# Tuning an antibody Fv against a cold shock protein

The starting design is an antibody Fv whose loops lie mainly across the strands of its target, a CspA family cold shock protein from Rhizobiaceae. All structures and binding outcomes here are computed predictions, not measurements.

Target: MPTGKVKWFSVSKGYGFIKPDDGSPDIFLHLSKVQEAKLPTLEAGTTLQYSIGSRNGKAFAEGLSIVAKPATSDRSGSDFETEFEKEWGLRRR

Starting design: VH: QITLKESGPTLVKPTQTLTLTCTFSGFSLSTPGIMDSWIRQPPGKALEWLALIFDGDHEINNPSLKSRLTVTKDTSKNQVVLTMTNMDPVDTATYYCAREVWFDPDVYWGQGTLVTVSS VL: DIQMTQSPSSLSTSVGDRVTITCRASQGKPVQAAWYQQKPGKAPKLLIYESSKLQSGVASRFSGSGSGTDFTFTISSLQPEDVATYFCQQNYYFPWTFGQGTKLEIK

Predicted structure:
């Protein structure tokens, strides 16, 4: 399943974009799919896993799940043993 | 009724910058997910999608022309502007603007404007 | 970039005949197709979207089919007003790309 980072997302506009990790062009992300996945408002830099759906012949992200949050938002616990934090042994914890 | 009209020069010299304006009427810009595209067609040849802009904020360009293209939107004038630098005779084409909305299958096209690039 | 290869490049046939035009996406990448009609001096008109869905106000003799990388556009019974150039498009992944066109004429 593809992964990418939220480039931006606007609740007031009802959409945003994901920048795919593989360097493919940005993919459209609609508020209805965020709601279907029961996700909170998405911050820029959040890593999502997603499927590619179609609407009117255009690809969009669906079946969303959060894989990682931006480092600043992922600091709720004092124990920093996330995969993100382990990789940060270059930038861990 | 929604209409689109392209305006700008019909003759451009090589190396000059082309500026084309698309003027919209009969469409509310408060509708989310508006996509405004520029497409060109050289005489007798295929259509080529150049770029689009979402609600004036997010531009996506054809990578083959990315360094030459800028699309901007002026909501107060209900206009979308294409700027294309370093024009060459191979860029001679009819240029179209088009509007669509992500969740609506309708696509609205302008009438097109022929731009000739020659000395 | 996904190229759309259209066949044939031109076709001459008779009123009442069935017309078939094909389009194939490059690189084995699954997409969706749209089909446009363009008459001389006019902007393209959308006929089929999302591979097989008929646009509102378009005659039922026009149809589309296919999935993945292979798409077909059909006119079930050619009419005189159908003389035009027909283009497929993929607008699924950026950049959006068009087929080279099929010029349809009546004998």
């Amino acid at each position: 399943m593809p992964t990418g980072k939220v480039k931006w997302f606007s609740v007031s506009k009802g959409y945003g974009f994901i920048k795919p990790d593989d360097g493919s062009p940005d993919i459209f992300l609609h508020l209805s799919k965020v709601q279907e996945a029961k996700l909170p408002t998405l911050e820029a830099g959040t890593t999502l896993q997603y499927s590619i759906g179609s609407r009117n012949g255009k690809a969009f992200a669906e079946g969303l799940s959060i894989v990682a949050k931006p480092a600043t938002s992922d600091r709720s616990g004092s124990d920093f043993e996330t995969e993100f934090e382990k990789e940060w042994g270059l930038r861990r914890r | 009724q929604i209409t689109l009209k392209e305006s700008g020069p019909t003759l451009v010299k090589p190396t000059q910058t082309l500026t084309l304006t698309c003027t919209f009427s009969g469409f509310s810009l408060s509708t989310p997910g508006i996509m405004d595209s520029w497409i060109r067609q050289p005489p007798g040849k295929a259509l080529e999608w150049l770029a689009l802009i979402f609600d004036g904020d997010h531009e996506i360009n054809n990578p083959s022309l990315k360094s030459r293209l800028t699309v901007t939107k002026d909501t107060s004038k209900n206009q979308v502007v294409l700027t294309m630098t370093n024009m060459d005779p191979v860029d001679t084409a009819t240029y179209y603007c088009a509007r669509e909305v992500w969740f609506d299958p309708d696509v609205y096209w302008g009438q097109g404007t022929l731009v000739t690039v020659s000395s | 970039d996904i190229q759309m290869t259209q066949s044939p490049s031109s076709l001459s046939t008779s009123v009442g005949d069935r017309v078939t035009i094909t389009c194939r996406a490059s690189q084995g990448k699954p997409v969706q197709a749209a089909w446009y009609q363009q008459k001389p001096g006019k902007a393209p008109k959308l006929l089929i979207y999302e591979s097989s869905k008929l646009q509102s106000g378009v005659a039922s003799r026009f149809s589309g089919s296919g999935s993945g990388t292979d798409f077909t556009f059909t006119i079930s019974s050619l009419q005189p007003e159908d003389v035009a150039t027909y283009f497929c498009q993929q607008n699924y992944y950026f950049p959006w790309t068009f087929g080279q066109g099929t010029k349809l004429e009546i004998k």

Numbering runs sequentially along each chain. CDR-H2 covers the target's aromatic W8, Y15, F17 and F28, while CDR-H3 reaches target H30 and the turn around N56. CDR-L3 lies along target I52 and A59. Both chains surround target K58, which forms a salt bridge with heavy E100. Each mutant is compared with its parent, the best design so far.

## Mutant 1

Problem: Heavy H58 rests against target K7, W8 and F17 and hydrogen-bonds to D26. Characterise the predicted effect of H58Y on binding.

Solution: Favourable: predicted binding improves, and this becomes the parent. The tyrosine stays against target W8 and F17 and hydrogen-bonds to K7, while light Y49 reaches target N56. A larger ring with a polar tip probably suits the edge of this aromatic patch.

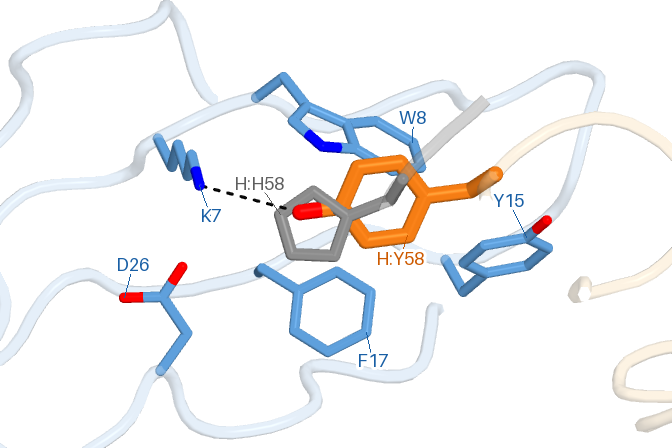
Heavy H58Y, with the old side chain gray, the new one orange, and target K7, W8, Y15, F17 and D26 blue. Throughout, dashed lines are the polar contacts of just the one model drawn; the text counts only contacts that most of the models share.

## Mutant 2

Problem: Heavy D104 grazes target N56; light E50 hydrogen-bonds to target S54 and touches N56 and G57. Quick check on heavy D104L with light E50R: gain, loss, or wash?

Solution: A large predicted loss, so the parent stays. The mutant cannot be placed reliably on the target. Arginine may be unwelcome near target R55 and K58, but neither replacement is isolated.

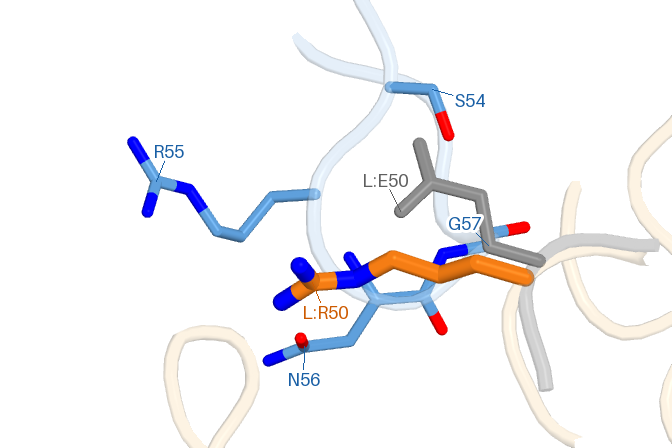
Light E50R overlaid on the parent's pose, beside target S54 to G57.

## Mutant 3

Problem: Heavy W102 contacts target F28, R55, K58 and F60, with a backbone hydrogen bond to N56, which heavy D104 only brushes. Is the heavy W102F and D104S mutant expected to bind worse?

Solution: No, better by prediction, and both replacements carry forward. Heavy F102 keeps the packing partners without the hydrogen bond, and S104 still only brushes target N56. Heavy F103 gains target F28, and light E50 bonds to target G57's backbone. The smaller ring may let its neighbour settle in, though the serine could also contribute.

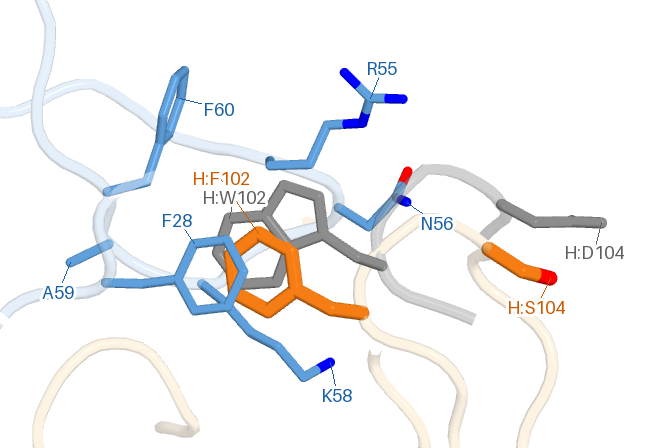
Heavy W102F and D104S with target F28, R55, N56, K58 and F60.

## Mutant 4

Problem: Heavy G56 has no steady partner. Heavy Y58 touches target K7, W8 and F17, hydrogen-bonding to K7 and D26. Light Y92 lies against target I52, S54, K58 and A59, bonding to the G53 and A59 backbones. What happens to affinity with heavy G56S, heavy Y58H and light Y92F?

Solution: Predicted affinity rises, making this the parent. Heavy S56 meets target W8 and hydrogen-bonds to Y15 through backbone and side chain. Heavy H58 keeps the ring contacts and bonds to target W8 and D26; light F92 gives up only the bond to target G53. Target K13's salt bridge shifts from heavy D57 to D55. The serine's contacts plausibly help, but the gain belongs to the combination.

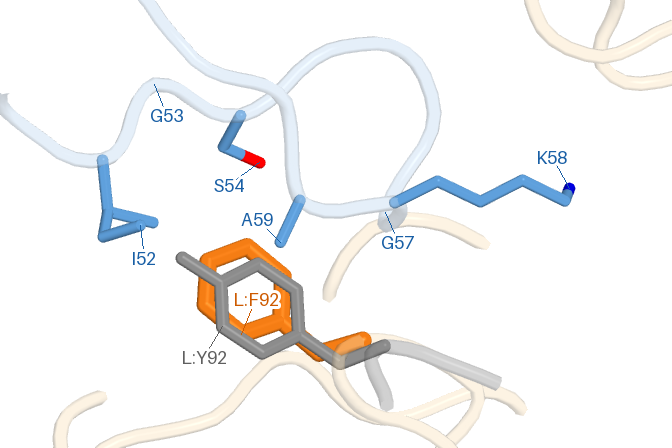
Light Y92F with target I52, G53, S54, K58 and A59.

## Mutant 5

Problem: Light Y49 touches target N56, heavy P105 skims it, and light F94 rests on target P25. Characterise the effect of heavy P105A with light Y49Q and F94R.

Solution: Strongly unfavourable: modelled binding suffers, and the parent stands. Contacts with target N56 persist. Light R94 trades target P25 for a bond to D26's backbone, and light Y93 leaves target I52. Lost nonpolar contact along CDR-L3 may be responsible.

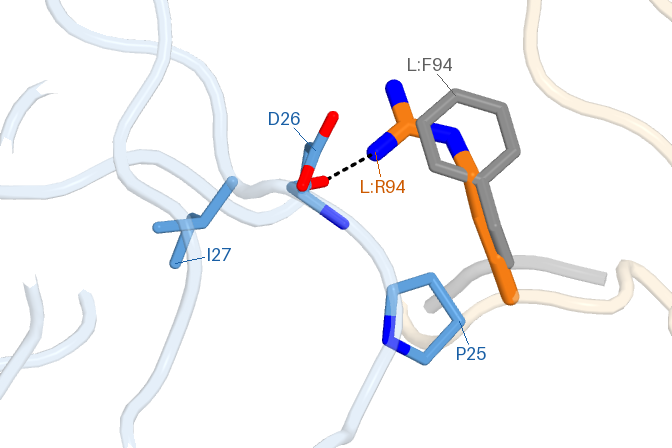
Light F94R near target P25, D26 and I27.

## Mutant 6

Problem: Heavy H58 engages target K7, W8, F17 and D26, and light F94 covers target P25. Heavy H58D with light F94M: gain, loss, or wash?

Solution: A large computed loss; neither is kept. The aspartate holds only target W8, and the methionine hardly reaches P25. Both sites may prefer rings, and target D26 could repel the new acid.

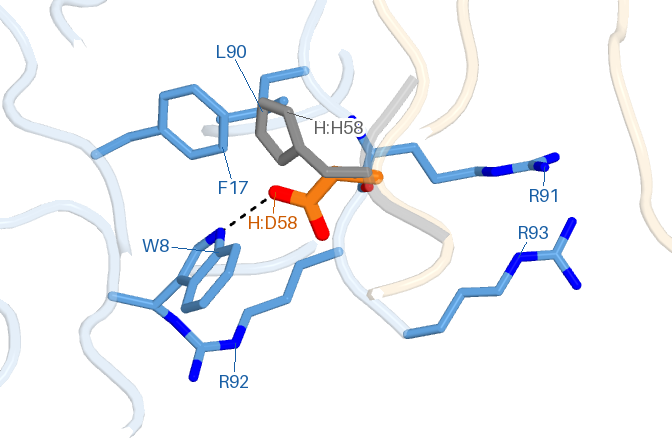
Heavy H58D, with the parent overlaid on the mutant's pose, near target W8, F17 and L90 to R93.

## Mutant 7

Problem: Light F92 contacts target I52, S54, K58 and A59, pairing backbones with A59; light Y93 touches target I27, I52 and A59. Will light F92L with Y93R bind worse?

Solution: Yes, far worse by prediction, so the parent remains. The leucine retains only target I52, which the arginine merely grazes, and the backbone pairing disappears. The rings probably hold this loop against a largely nonpolar surface.

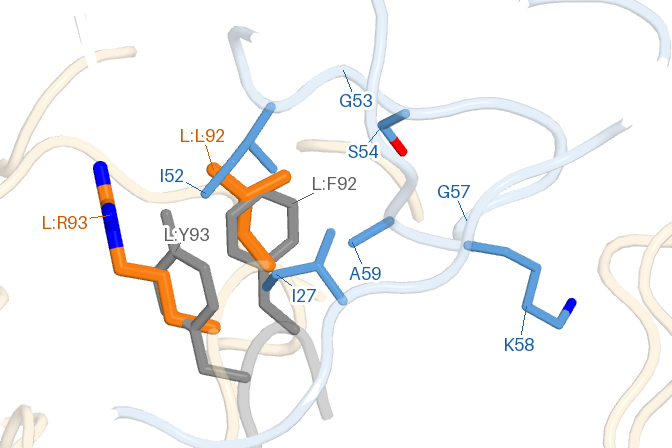
Light F92L and Y93R with target I27, I52, S54, K58 and A59.

## Mutant 8

Problem: Heavy V101 makes no lasting target contact. What happens to affinity when V101A is introduced?

Solution: Predicted affinity holds about steady, and the parent is retained. Alanine also stays clear of the target, which probably explains the tolerance, although light Y93 loses target I27.

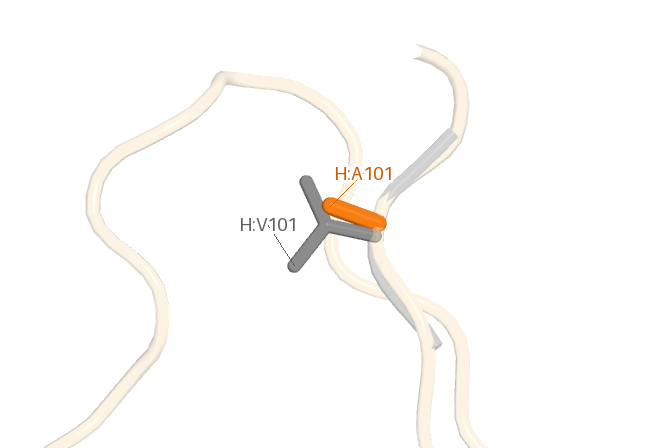
Heavy V101A, with no target residue near enough to draw.

## Mutant 9

Problem: Light S51, in CDR-L2, has no stable partner on the target. Characterise the effect of S51T.

Solution: Neutral: predicted binding is essentially unaltered, and serine stays. Light E50 gains a bond to target G57's backbone, but threonine finds no partner, so its extra methyl seems to add nothing.

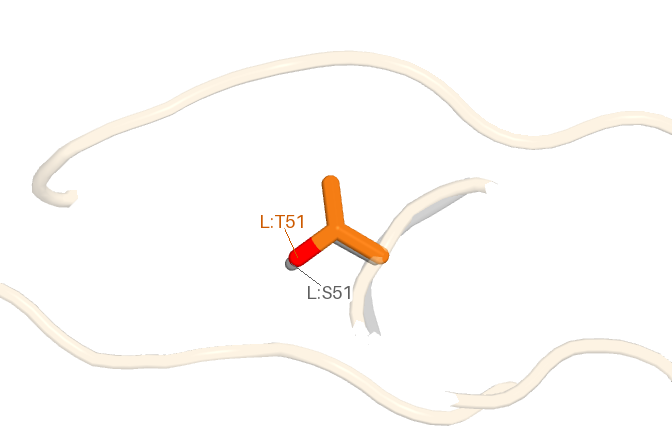
Light S51T, with no target residue within drawing range.

## Mutant 10

Problem: Light Y49, a framework residue, leans on target N56. Quick check on Y49F: gain, loss, or wash?

Solution: A predicted wash, leaving the parent unchanged. Phenylalanine only skims target N56, suggesting that the hydroxyl and this contact matter little.

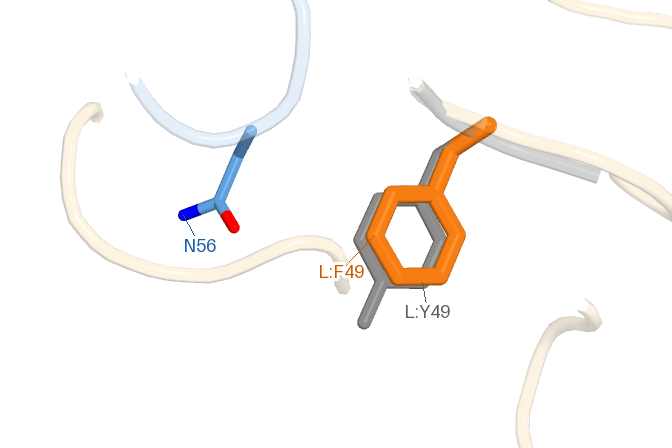
Light Y49F beside target N56.

## Mutant 11

Problem: Heavy G33 grazes target Y15, heavy F102 sits against target F28, K58 and F60, and light F94 meets target P25. Will heavy G33A and F102R with light F94V bind worse?

Solution: Yes, predicted binding is far worse, and none is kept. No dependable arrangement emerges, so contacts cannot explain it. Exchanging a ring for positive charge beside target K58 is one possible cause.

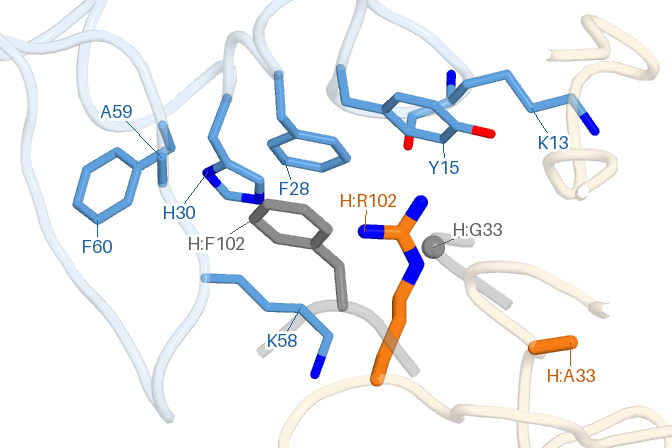
Heavy F102R and G33A overlaid on the parent's pose, near target Y15, F28, K58 and F60.

## Mutant 12

Problem: Heavy S56 touches target W8 and Y15 and hydrogen-bonds to the latter. What happens to affinity with S56A?

Solution: Computed affinity falls, so serine stays. Alanine makes no steady contact, and target K13's salt bridge returns from heavy D55 to D57. Since only a hydroxyl is removed, that group probably anchors the loop to target Y15.

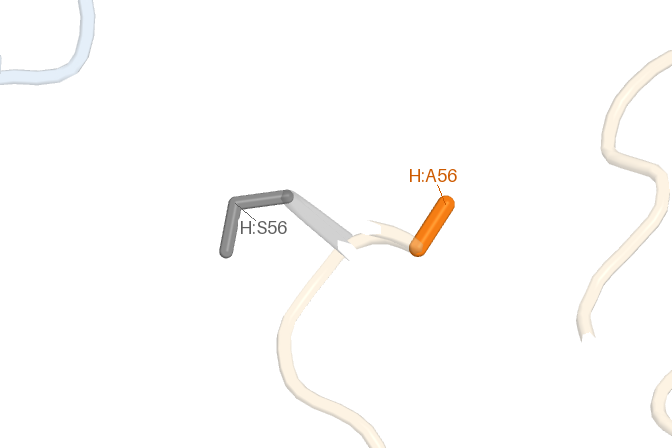
Heavy S56A, with the parent overlaid on the mutant's pose and no target residue close enough to draw.

## Mutant 13

Problem: Heavy F54 contacts target Y15, F17 and F28; heavy S56 holds target W8 and Y15; light E50 engages target S54, N56 and G57. Characterise the effect of heavy F54M and S56I with light E50S.

Solution: Unfavourable: predicted binding suffers, and the parent stands. Methionine keeps only target Y15. Isoleucine touches target W8, K13 and Y15 without hydrogen bonds, and light S50 bonds only to target G57's backbone. Reduced aromatic contact and the missing heavy S56 hydroxyl may both count.

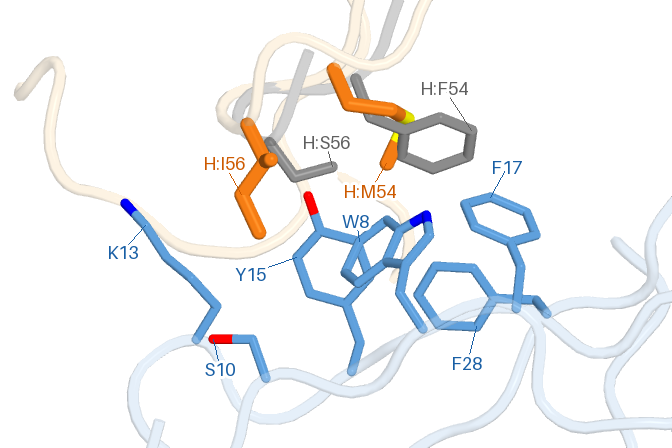
Heavy S56I and F54M with target W8, K13, Y15, F17 and F28.

## Mutant 14

Problem: Heavy D55 pairs with target K13 and hydrogen-bonds to Y15. Heavy F103 contacts target F28, H30, R55 and F60, with a backbone bond to N56. Light Q32 touches target G57. Heavy D55Y and F103Q with light Q32H: gain, loss, or wash?

Solution: A large predicted loss; the parent stays. Light H32 preserves its contact, but heavy Y55 disengages and heavy Q103 only brushes target N56. The heavy replacements look the likelier causes, removing a salt bridge and a well-surrounded ring.

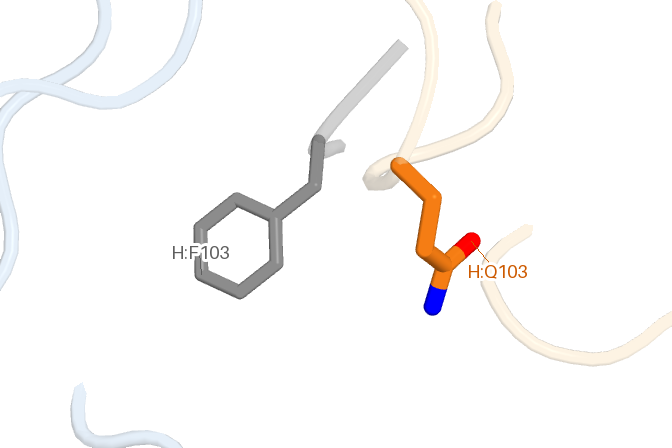
Heavy F103Q, with the parent overlaid on the mutant's pose and no target residue within drawing range.

## Mutant 15

Problem: Heavy E100 forms a salt bridge with target K58, and light F94 rests on target P25. Will heavy E100R with light F94Y bind worse?

Solution: Yes, far worse as modelled, and both are dropped. The complex has no trustworthy placement. Repulsion between heavy R100 and target K58 is plausible, though the tyrosine cannot be cleared.

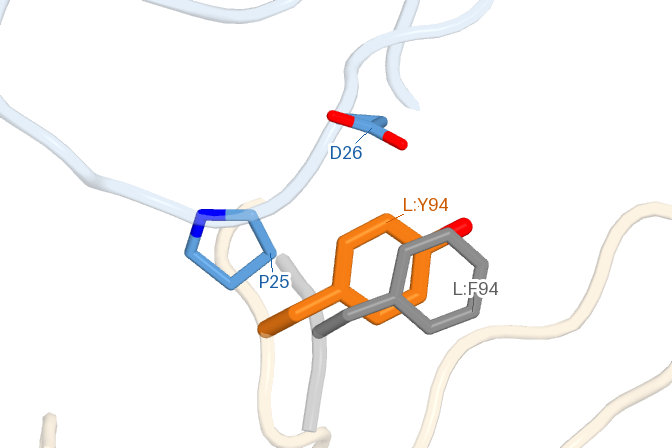
Light F94Y beside target P25 and D26.

## Mutant 16

Problem: Heavy F102 lies against target F28, K58 and F60, and light F94 against target P25. What happens to affinity with heavy F102Y and light F94K?

Solution: Predicted affinity falls, and the parent remains. Tyrosine bonds to target A59's backbone but loses F60, while lysine still touches P25. Light F92 loses its backbone bond to target A59, and light Y93 leaves target I27 and A59. Either replacement could be unsettling CDR-L3.

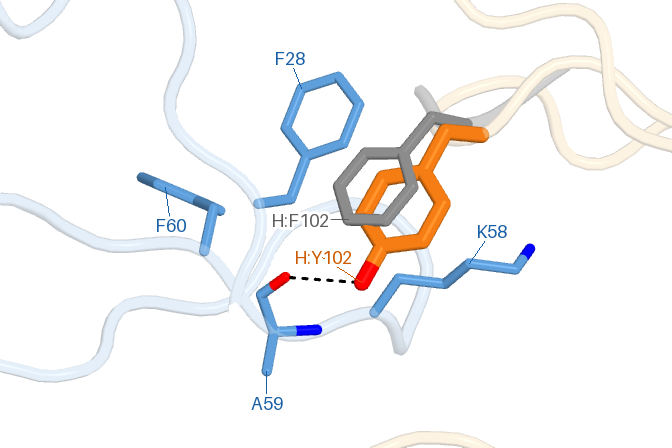
Heavy F102Y with target F28, K58, A59 and F60.

## What this target wants

The best design is mutant 4, predicted to bind far better than the start. It carries heavy G56S, W102F and D104S and light Y92F, with heavy position 58 back at histidine.

Final design: VH: QITLKESGPTLVKPTQTLTLTCTFSGFSLSTPGIMDSWIRQPPGKALEWLALIFDSDHEINNPSLKSRLTVTKDTSKNQVVLTMTNMDPVDTATYYCAREVFFSPDVYWGQGTLVTVSS VL: DIQMTQSPSSLSTSVGDRVTITCRASQGKPVQAAWYQQKPGKAPKLLIYESSKLQSGVASRFSGSGSGTDFTFTISSLQPEDVATYFCQQNFYFPWTFGQGTKLEIK

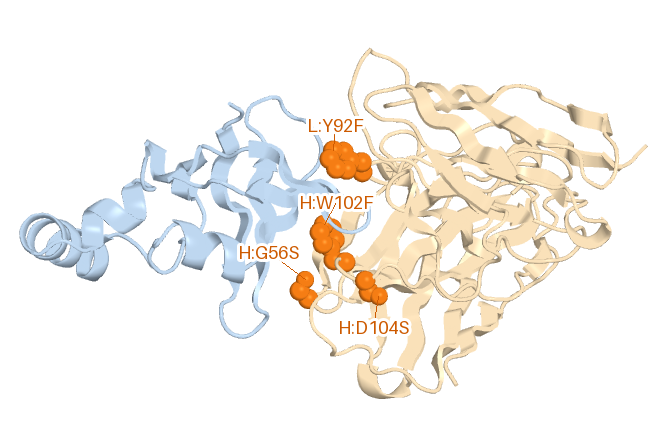
The whole final complex, target pale blue and binder pale orange, with side chains that differ from the start as orange spheres.

The predictions favour aromatic rings against the target's aromatic face: heavy F54 on target Y15, F17 and F28, histidine or tyrosine at heavy 58 on target W8 and F17, and heavy F102 and F103 on target F28 and F60. They also favour rings at light 92 to 94, along target I52, A59 and P25.

Among polar contacts, the heavy S56 hydroxyl at target Y15 has the most direct support. Acids at heavy 55 and 100 complement target K13 and K58, and light E50 hydrogen-bonds to target S54. Heavy 101 and light 49 and 51 tolerate conservative replacements without predicted benefit.

The predictions argue against adding positive charge near target R55 and K58, placing an acid beside target D26, removing the heavy S56 hydroxyl, or trading interface rings for nonaromatic side chains. Apart from the hydroxyl, these warnings rest on combined replacements, so each position's share remains uncertain.